Mutating a nanobody against a clostridial HypC family chaperone

The starting design is a nanobody of 116 residues that sits against strands and loops of its target, a HypC/HybG/HupF family hydrogenase formation chaperone from Clostridium. It uses all three complementarity-determining regions (CDRs) and part of its framework. All structures and binding effects described here are predicted by computation, and none has been measured.

Target sequence: MCLGVPLKVIKIHGKEAVGEINNITKKIRIDFVPNVQIGDFVMVHAGFALDVMEKEDANETIDILNQVMEKENEL

Starting nanobody sequence: QVQLQESGGGLVQPGGSLRLSCAASGDVSSIEAMGWYRQSPGKQRELVATIASDGSTFHVYSVKGRFTISRENAKNAWYLQMNSLKPEDTGVYYCHAALRYEPSSWGQGTQVTVSS

This is the structural model for those sequences.
Amino acid sequence: MCLGVPLKVIKIHGKEAVGEINNITKKIRIDFVPNVQIGDFVMVHAGFALDVMEKEDANETIDILNQVMEKENEL
Amino acid sequence: QVQLQESGGGLVQPGGSLRLSCAASGDVSSIEAMGWYRQSPGKQRELVATIASDGSTFHVYSVKGRFTISRENAKNAWYLQMNSLKPEDTGVYYCHAALRYEPSSWGQGTQVTVSS
């Protein structure tokens, strides 16, 4: 089971884009979400954006991921 | 250049099963991921499932546990096994290849109708 990572799309070039979470950028593929626009949040799995998320849902997911990462650093 | 051809659609009763196939020809080695989409009447085309070249899969929530995407490397074919079909699964199903260096490629679509 793979948990997708939400990223905010900040640049788009052809079938590639740059997504950002917590000031970290990642190159992603947008082949499966061709209508995505800069500013959208996308769920990313295996380097591919798979779905465009509502902003509120993306922010909740980011909050959960931050809590998990903070807990693992404490362990 | 990659050409995709879907097959396996049809009319089935609720609770039934279908297996869709996506046959690829051309520069198949350039395919980095394959996705299945569907377009229901009056709705936009939506992603259903994906499989990446490393074998990892993703299924949207509405089909998880009922649909399974897979690949058969020897035949350059991808499959969507659809079980426990519901009327809301009705639509045209497309395969969509994410290519390494080229624009993505789409199939022509295959109709799936789930009706009692």

Residues are numbered sequentially along each chain, not by an antibody scheme. The nanobody's Ala33, Tyr37, Leu47, Thr50, Phe58 and Ala98 together cover a hydrophobic patch formed by target Phe32, Phe48 and Leu50. Nearby, binder Glu32 forms a salt bridge with target Arg29, and the CDR3 backbone hydrogen-bonds to target Lys15 and Arg29. Each new design is made from, and compared with, the best one so far, called the baseline.

The first design carries Ser104→Asp in CDR3, where the serine just grazes target Asp31. The mutation is predicted to be neutral and is not kept. The variant cannot be placed reliably on the target, so how the neighboring carboxylates would accommodate each other is unknown.

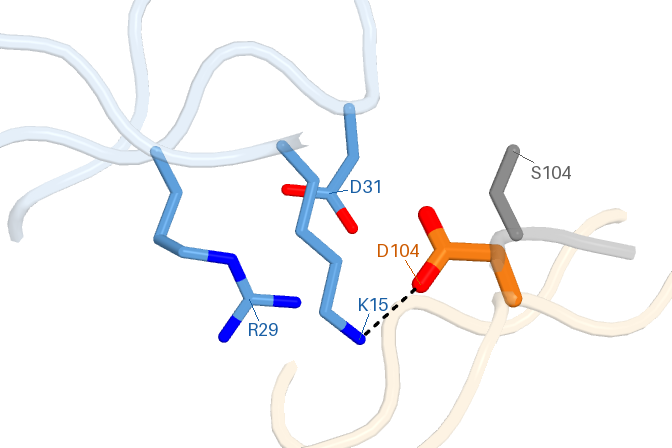
Ser104→Asp near target Lys15, Arg29 and Asp31, with the old side chain gray, the new one orange and target residues blue. Only one of the repeated predictions is pictured each time, with dashes for its possible hydrogen bonds; a bond that most other predictions lack is treated as absent in the text.

Glu32→Thr/Ala33→Trp alters adjacent CDR1 residues: the glutamate paired with target Arg29, and the alanine resting on target Phe32 and Phe48. Computed binding goes down, and the baseline stands. No dependable binding geometry emerges. Threonine cannot form the salt bridge and tryptophan may be too large for the alanine's space, but their effects cannot be separated.

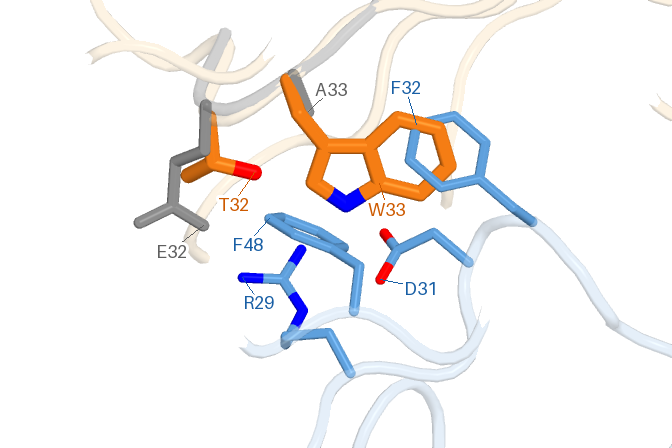
Glu32→Thr/Ala33→Trp overlaid on the baseline pose, with target Arg29, Asp31, Phe32 and Phe48.

In CDR2, Thr50→Phe replaces a small polar residue that lies against target Phe32 and Leu50. The modelled interface improves, and this design becomes the baseline. The phenylalanine keeps those contacts and also reaches target His45, Ala46 and Phe48. Its ring probably buries hydrophobic surface that threonine is too short to cover.

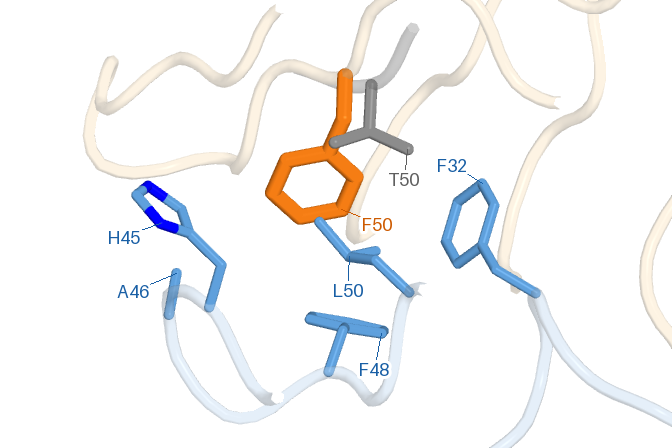
Thr50→Phe among target Phe32, His45, Ala46, Phe48 and Leu50.

Arg100→Gln removes a positive charge from a CDR3 residue whose backbone hydrogen-bonds to target Lys15. Computed binding is about the same, so the arginine stays. Glutamine makes the same bond, as is reasonable for a contact that runs through the main chain.

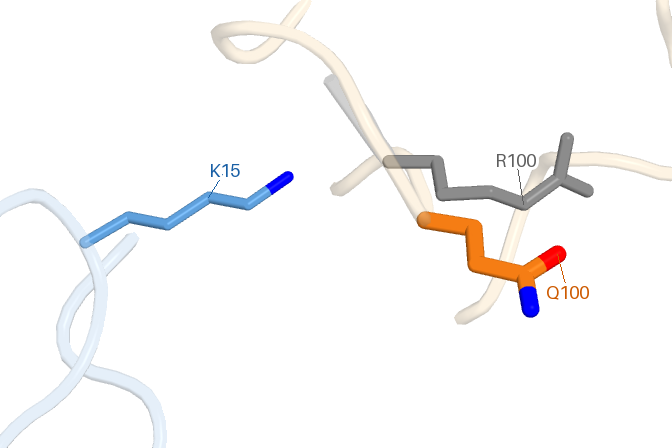
Arg100→Gln beside target Lys15.

The next design changes only the CDR1 alanine that touches target Phe32 and Phe48, through Ala33→Gln. It scores far below the baseline in predicted binding and is dropped. The model offers no trustworthy placement, but a long polar side chain is plausibly a poor substitute for a methyl group tucked against aromatic rings. A shortage of room would also fit the earlier design with tryptophan here.

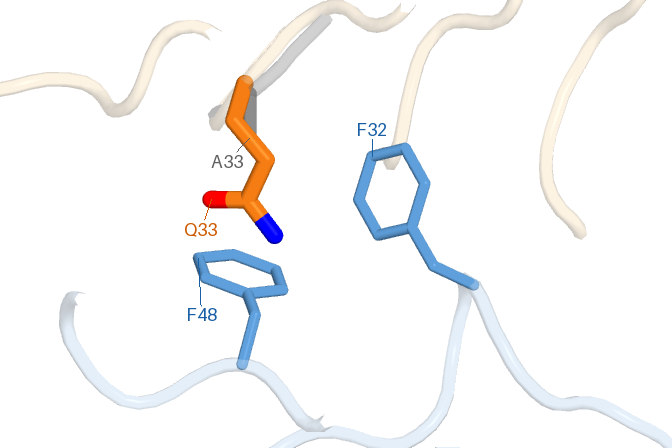
Ala33→Gln overlaid on the baseline pose, with target Phe32 and Phe48.

Glu32→Ser/Phe50→Tyr/Ser56→Thr changes the partner of target Arg29, the ring on the hydrophobic patch, and a CDR2 serine that brushes target Ala46. The combination is predicted to diminish binding greatly and is set aside. Its contacts are uncertain. Losing the salt bridge could be responsible, as could forcing a tyrosine hydroxyl into nonpolar surroundings, and an effect of the threonine cannot be excluded.

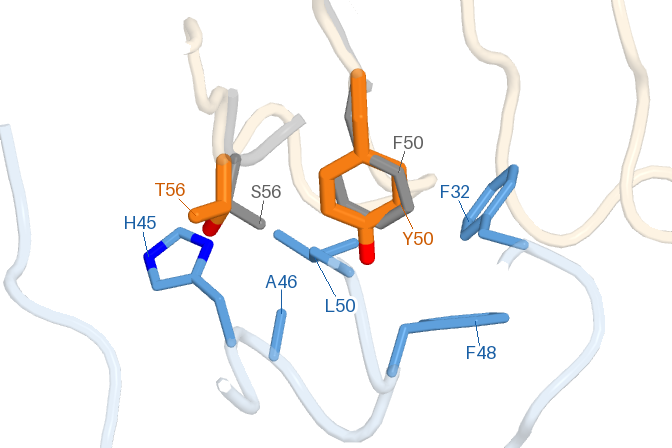
Phe50→Tyr/Ser56→Thr with target Phe32, His45, Ala46, Phe48 and Leu50.

Met34→Lys/Leu99→Thr makes two hydrophobic residues polar. The CDR1 methionine has marginal contact with target Phe32, while the CDR3 leucine bonds through its backbone to target Lys15 and Arg29. Computed binding goes down sharply, and neither mutation is kept. No well-defined complex is predicted. The residue at position 34 usually points into a nanobody's core, so a charge there may disturb the fold, although the β-branched threonine could also distort CDR3.

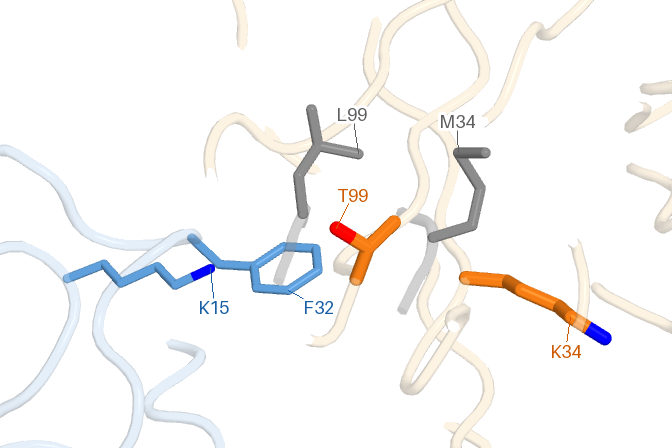
Met34→Lys/Leu99→Thr with target Lys15 and Phe32.

Glu102→Asp shortens an acidic CDR3 residue whose main chain bonds to target Lys15. The predicted effect is neutral, leaving the baseline as it is. Aspartate rests against the lysine in place of making that hydrogen bond. Keeping a negative charge near the lysine may make the exchange an even one.

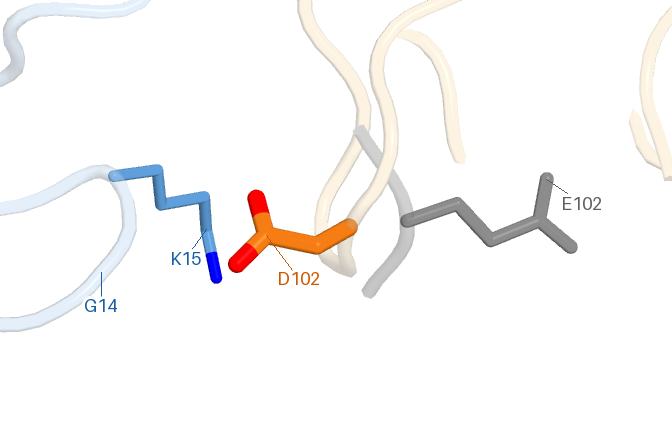
Glu102→Asp beside target Gly14 and Lys15.

Phe50→Thr/Phe58→Asn/Arg100→Lys restores the original threonine over the hydrophobic patch, replaces a CDR2 ring lying on target His45 and Leu50, and swaps the basic residue whose backbone meets target Lys15. The modelled interface deteriorates severely, and the design is discarded. With no reliable pose, the cause can only be inferred. Removing both aromatic rings is a likelier explanation than the conservative change at position 100, which has already tolerated glutamine.

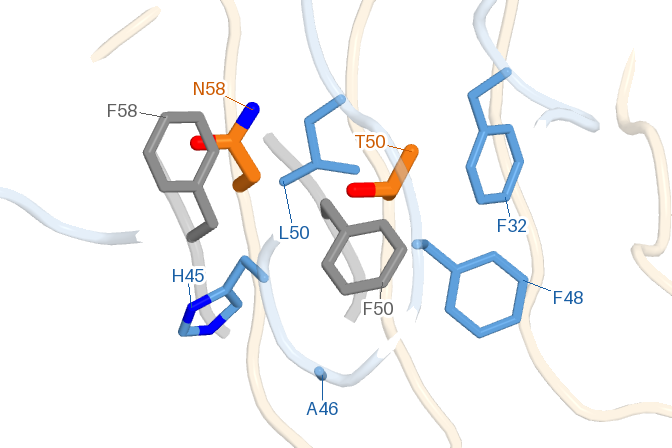
Phe50→Thr/Phe58→Asn with target Phe32, His45, Ala46, Phe48 and Leu50.

In Phe50→Lys/Tyr101→Ile, the ring spanning target Phe32, Phe48 and Leu50 becomes a flexible, charged chain, and a CDR3 tyrosine that skims target Lys15 becomes aliphatic. The pair is predicted to be strongly deleterious and is not adopted. The nanobody's position is left unresolved. The cost of burying a charge on a hydrophobic patch is the probable reason, though the isoleucine is not tested separately.

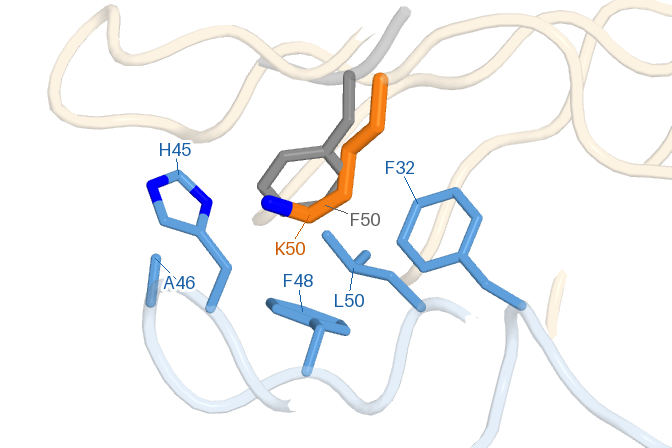
Phe50→Lys with target Phe32, His45, Ala46, Phe48 and Leu50.

Glu102→Trp puts a large aromatic group on a residue that bonds to target Lys15 through its backbone. Computed binding holds roughly level, and the baseline is retained. Tryptophan lies against target Lys15 and Asp31, but the backbone bonds to the lysine from binder positions 99, 100 and 102 disappear. The added packing may offset the lost polar contacts.

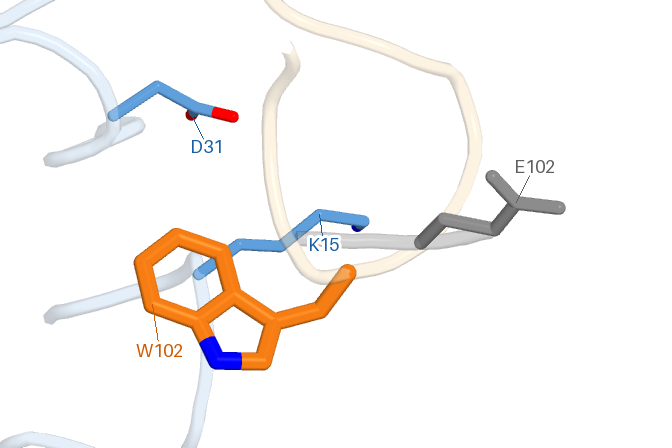
Glu102→Trp beside target Lys15 and Asp31.

His96→Gly/Tyr101→Asp trims two CDR3 side chains, a histidine packed against target Phe32 and the tyrosine at the fringe of target Lys15. Computed binding goes up, and both mutations enter the baseline. Neither new residue makes more than glancing contact, and the gains appear in the framework. Binder Tyr37 moves its hydrogen bond from the backbone of target Phe32 to that of target Leu50, while binder Leu47 gains packing and a main-chain bond with target Asp51. Removing bulk may let the nanobody settle differently, but neither mutation can be credited alone.

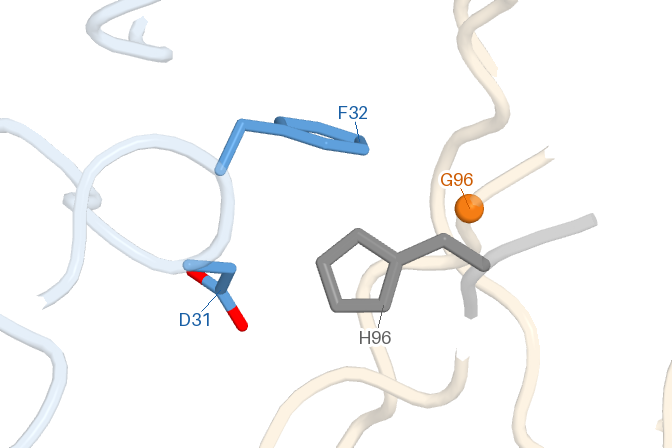
His96→Gly near target Asp31 and Phe32.

Glu32→Asp/Arg100→Gln/Glu102→Asp shortens the acid paired with target Arg29 and alters two residues with backbone bonds to target Lys15. The design scores about level with the baseline in computed binding and is not carried forward. The salt bridge and the backbone bonds all persist. Binder position 32 thus seems able to reach the arginine with either acidic side chain.

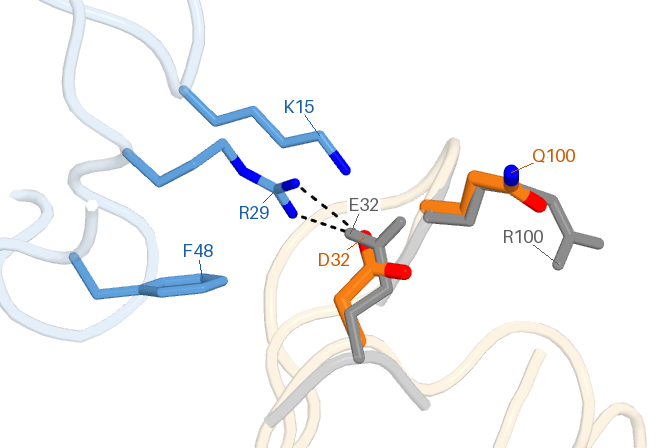
Glu32→Asp/Arg100→Gln with target Lys15, Arg29 and Phe48.

Phe58→Trp enlarges a CDR2 ring that, in the current baseline, contacts target Cys2, Leu3, Met43, His45 and Leu50. The mutation is predicted to diminish binding, so phenylalanine stays. Tryptophan retains only target His45 and Leu50. Binder Tyr37 returns its hydrogen bond to target Phe32, and binder Leu47 loses target Asp51. New packing of binder Leu47 on target Phe32 and binder Phe50 on target Ala46 apparently does not compensate. The larger ring seems to push the nanobody back toward its earlier seating.

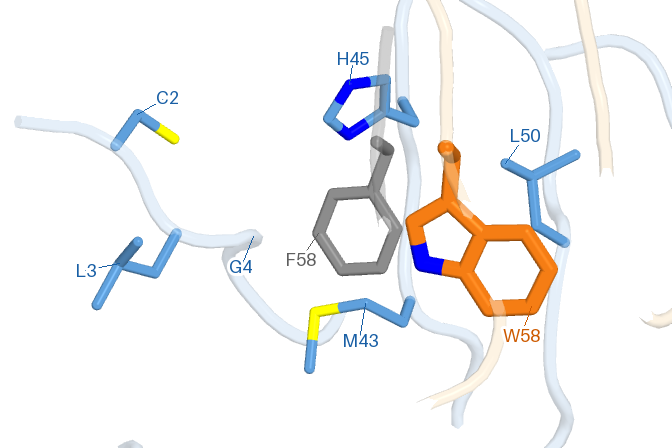
Phe58→Trp among target Cys2, Leu3, Gly4, Met43, His45 and Leu50.

Met34→Val/Glu102→Asp/Ser104→Ala changes the methionine at the edge of target Phe32, the glutamate whose backbone meets target Lys15, and a serine that now touches target Asp31 and hydrogen-bonds to its backbone. The set is predicted to boost binding and becomes the baseline. Valine remains peripheral, aspartate keeps the backbone bond, and alanine rests on target Asp31 without the serine's hydrogen bond. These contacts do not explain the gain. Since Glu102→Asp appears neutral in earlier designs, the other two mutations are the likelier source.

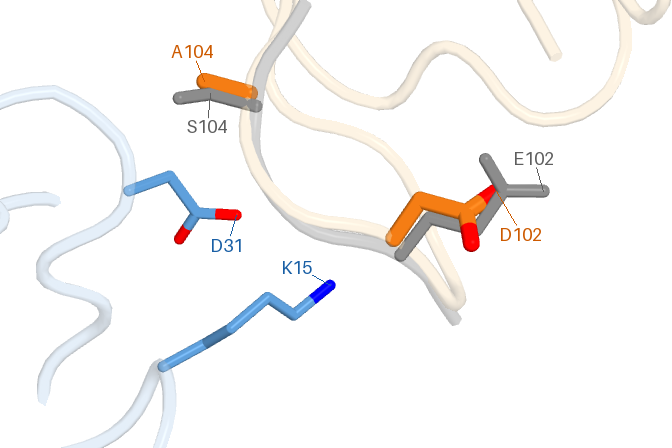
Glu102→Asp/Ser104→Ala with target Lys15 and Asp31.

Gly35→Arg/Ser56→Lys/Leu99→Tyr enlarges one residue in each CDR. The glycine lies just within reach of target Phe32, the serine grazes target His45 and Ala46, and the leucine's backbone bonds to target Lys15 and Arg29. Computed binding goes down steeply, and the baseline is unchanged. Arginine contacts target Phe32 and bonds to the backbones of that residue and target Leu50, lysine touches target Ala46, and tyrosine preserves the leucine's bonds. CDR2 gains further contacts with target His45 and Ala46. However, binder Tyr37 loses its hold on target Phe32 and Leu50, and binder Leu47 loses its bond to target Asp51. The arginine may displace Tyr37 while burying a charge, a cost that new contacts need not repay.

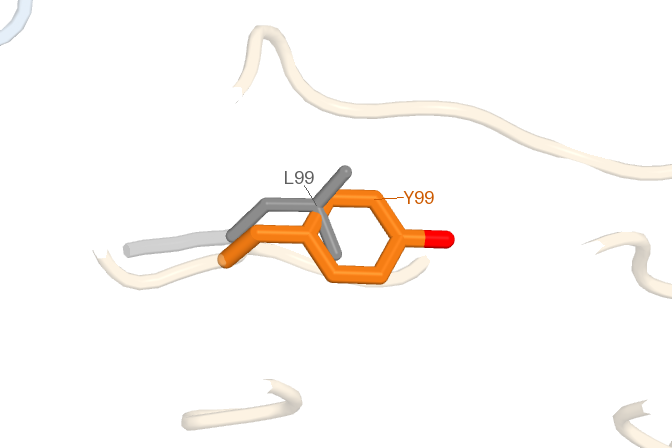
Leu99→Tyr, with no target residue near enough to be drawn.

Gly35→Tyr/Thr57→Glu places a ring on the same glycine near target Phe32, and an acid on a CDR2 residue in faint contact with target His45. The pair is predicted to be highly deleterious and is rejected. No credible pose is available to inspect. Both designs that enlarge position 35 fare badly, which suggests crowding, although each also carries other changes.

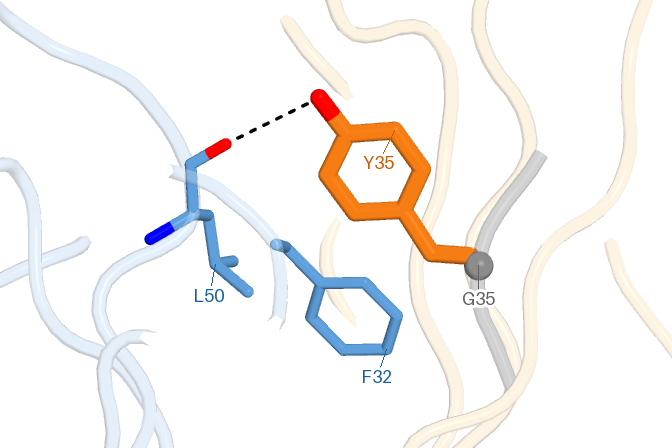
Gly35→Tyr with target Phe32 and Leu50.

The best design overall is therefore Met34→Val/Thr50→Phe/His96→Gly/Tyr101→Asp/Glu102→Asp/Ser104→Ala. It scores far above the starting nanobody in predicted binding, and its interface is modelled with moderate confidence.

Final nanobody sequence: QVQLQESGGGLVQPGGSLRLSCAASGDVSSIEAVGWYRQSPGKQRELVAFIASDGSTFHVYSVKGRFTISRENAKNAWYLQMNSLKPEDTGVYYCGAALRDDPASWGQGTQVTVSS

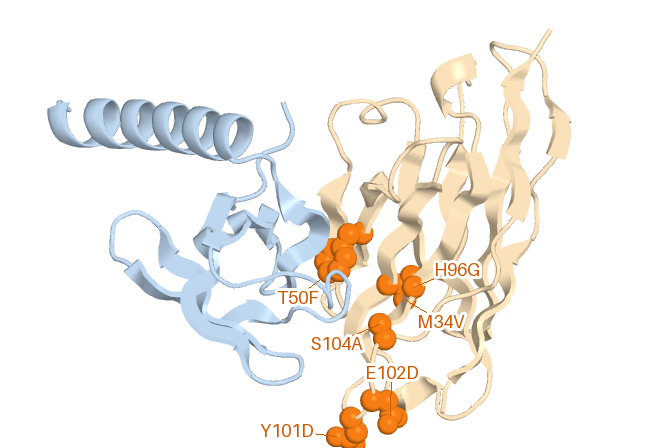
The whole final complex, with the target pale blue, the nanobody pale orange and the side chains that differ from the start as orange spheres.

The predictions favor a binder that covers target Phe32, Phe48 and Leu50 with closely fitted, largely nonpolar side chains. Phenylalanine at binder position 50 has the most direct support. Phenylalanine also suits position 58, where it extends to target Met43, His45 and the N-terminal residues Cys2 to Gly4. Small residues accompany these rings: alanine at 33 and 98, and glycine at 35 and 96. The framework completes the surface, with Tyr37 and Trp106 on target Phe32, Leu47 on target Leu50 and Asp51, and Tyr61 on target Met1.

At the polar edge, the favored designs keep an acid at binder position 32 opposite target Arg29, and a CDR3 backbone positioned to meet target Lys15 and Arg29. The side chains at 100 and 102 can vary with little predicted effect. The models argue against added bulk at 33 and 35, tryptophan at 58, polar or charged replacements for the phenylalanines at 50 and 58, and a charge at 34, although several of these warnings rest on designs with more than one mutation.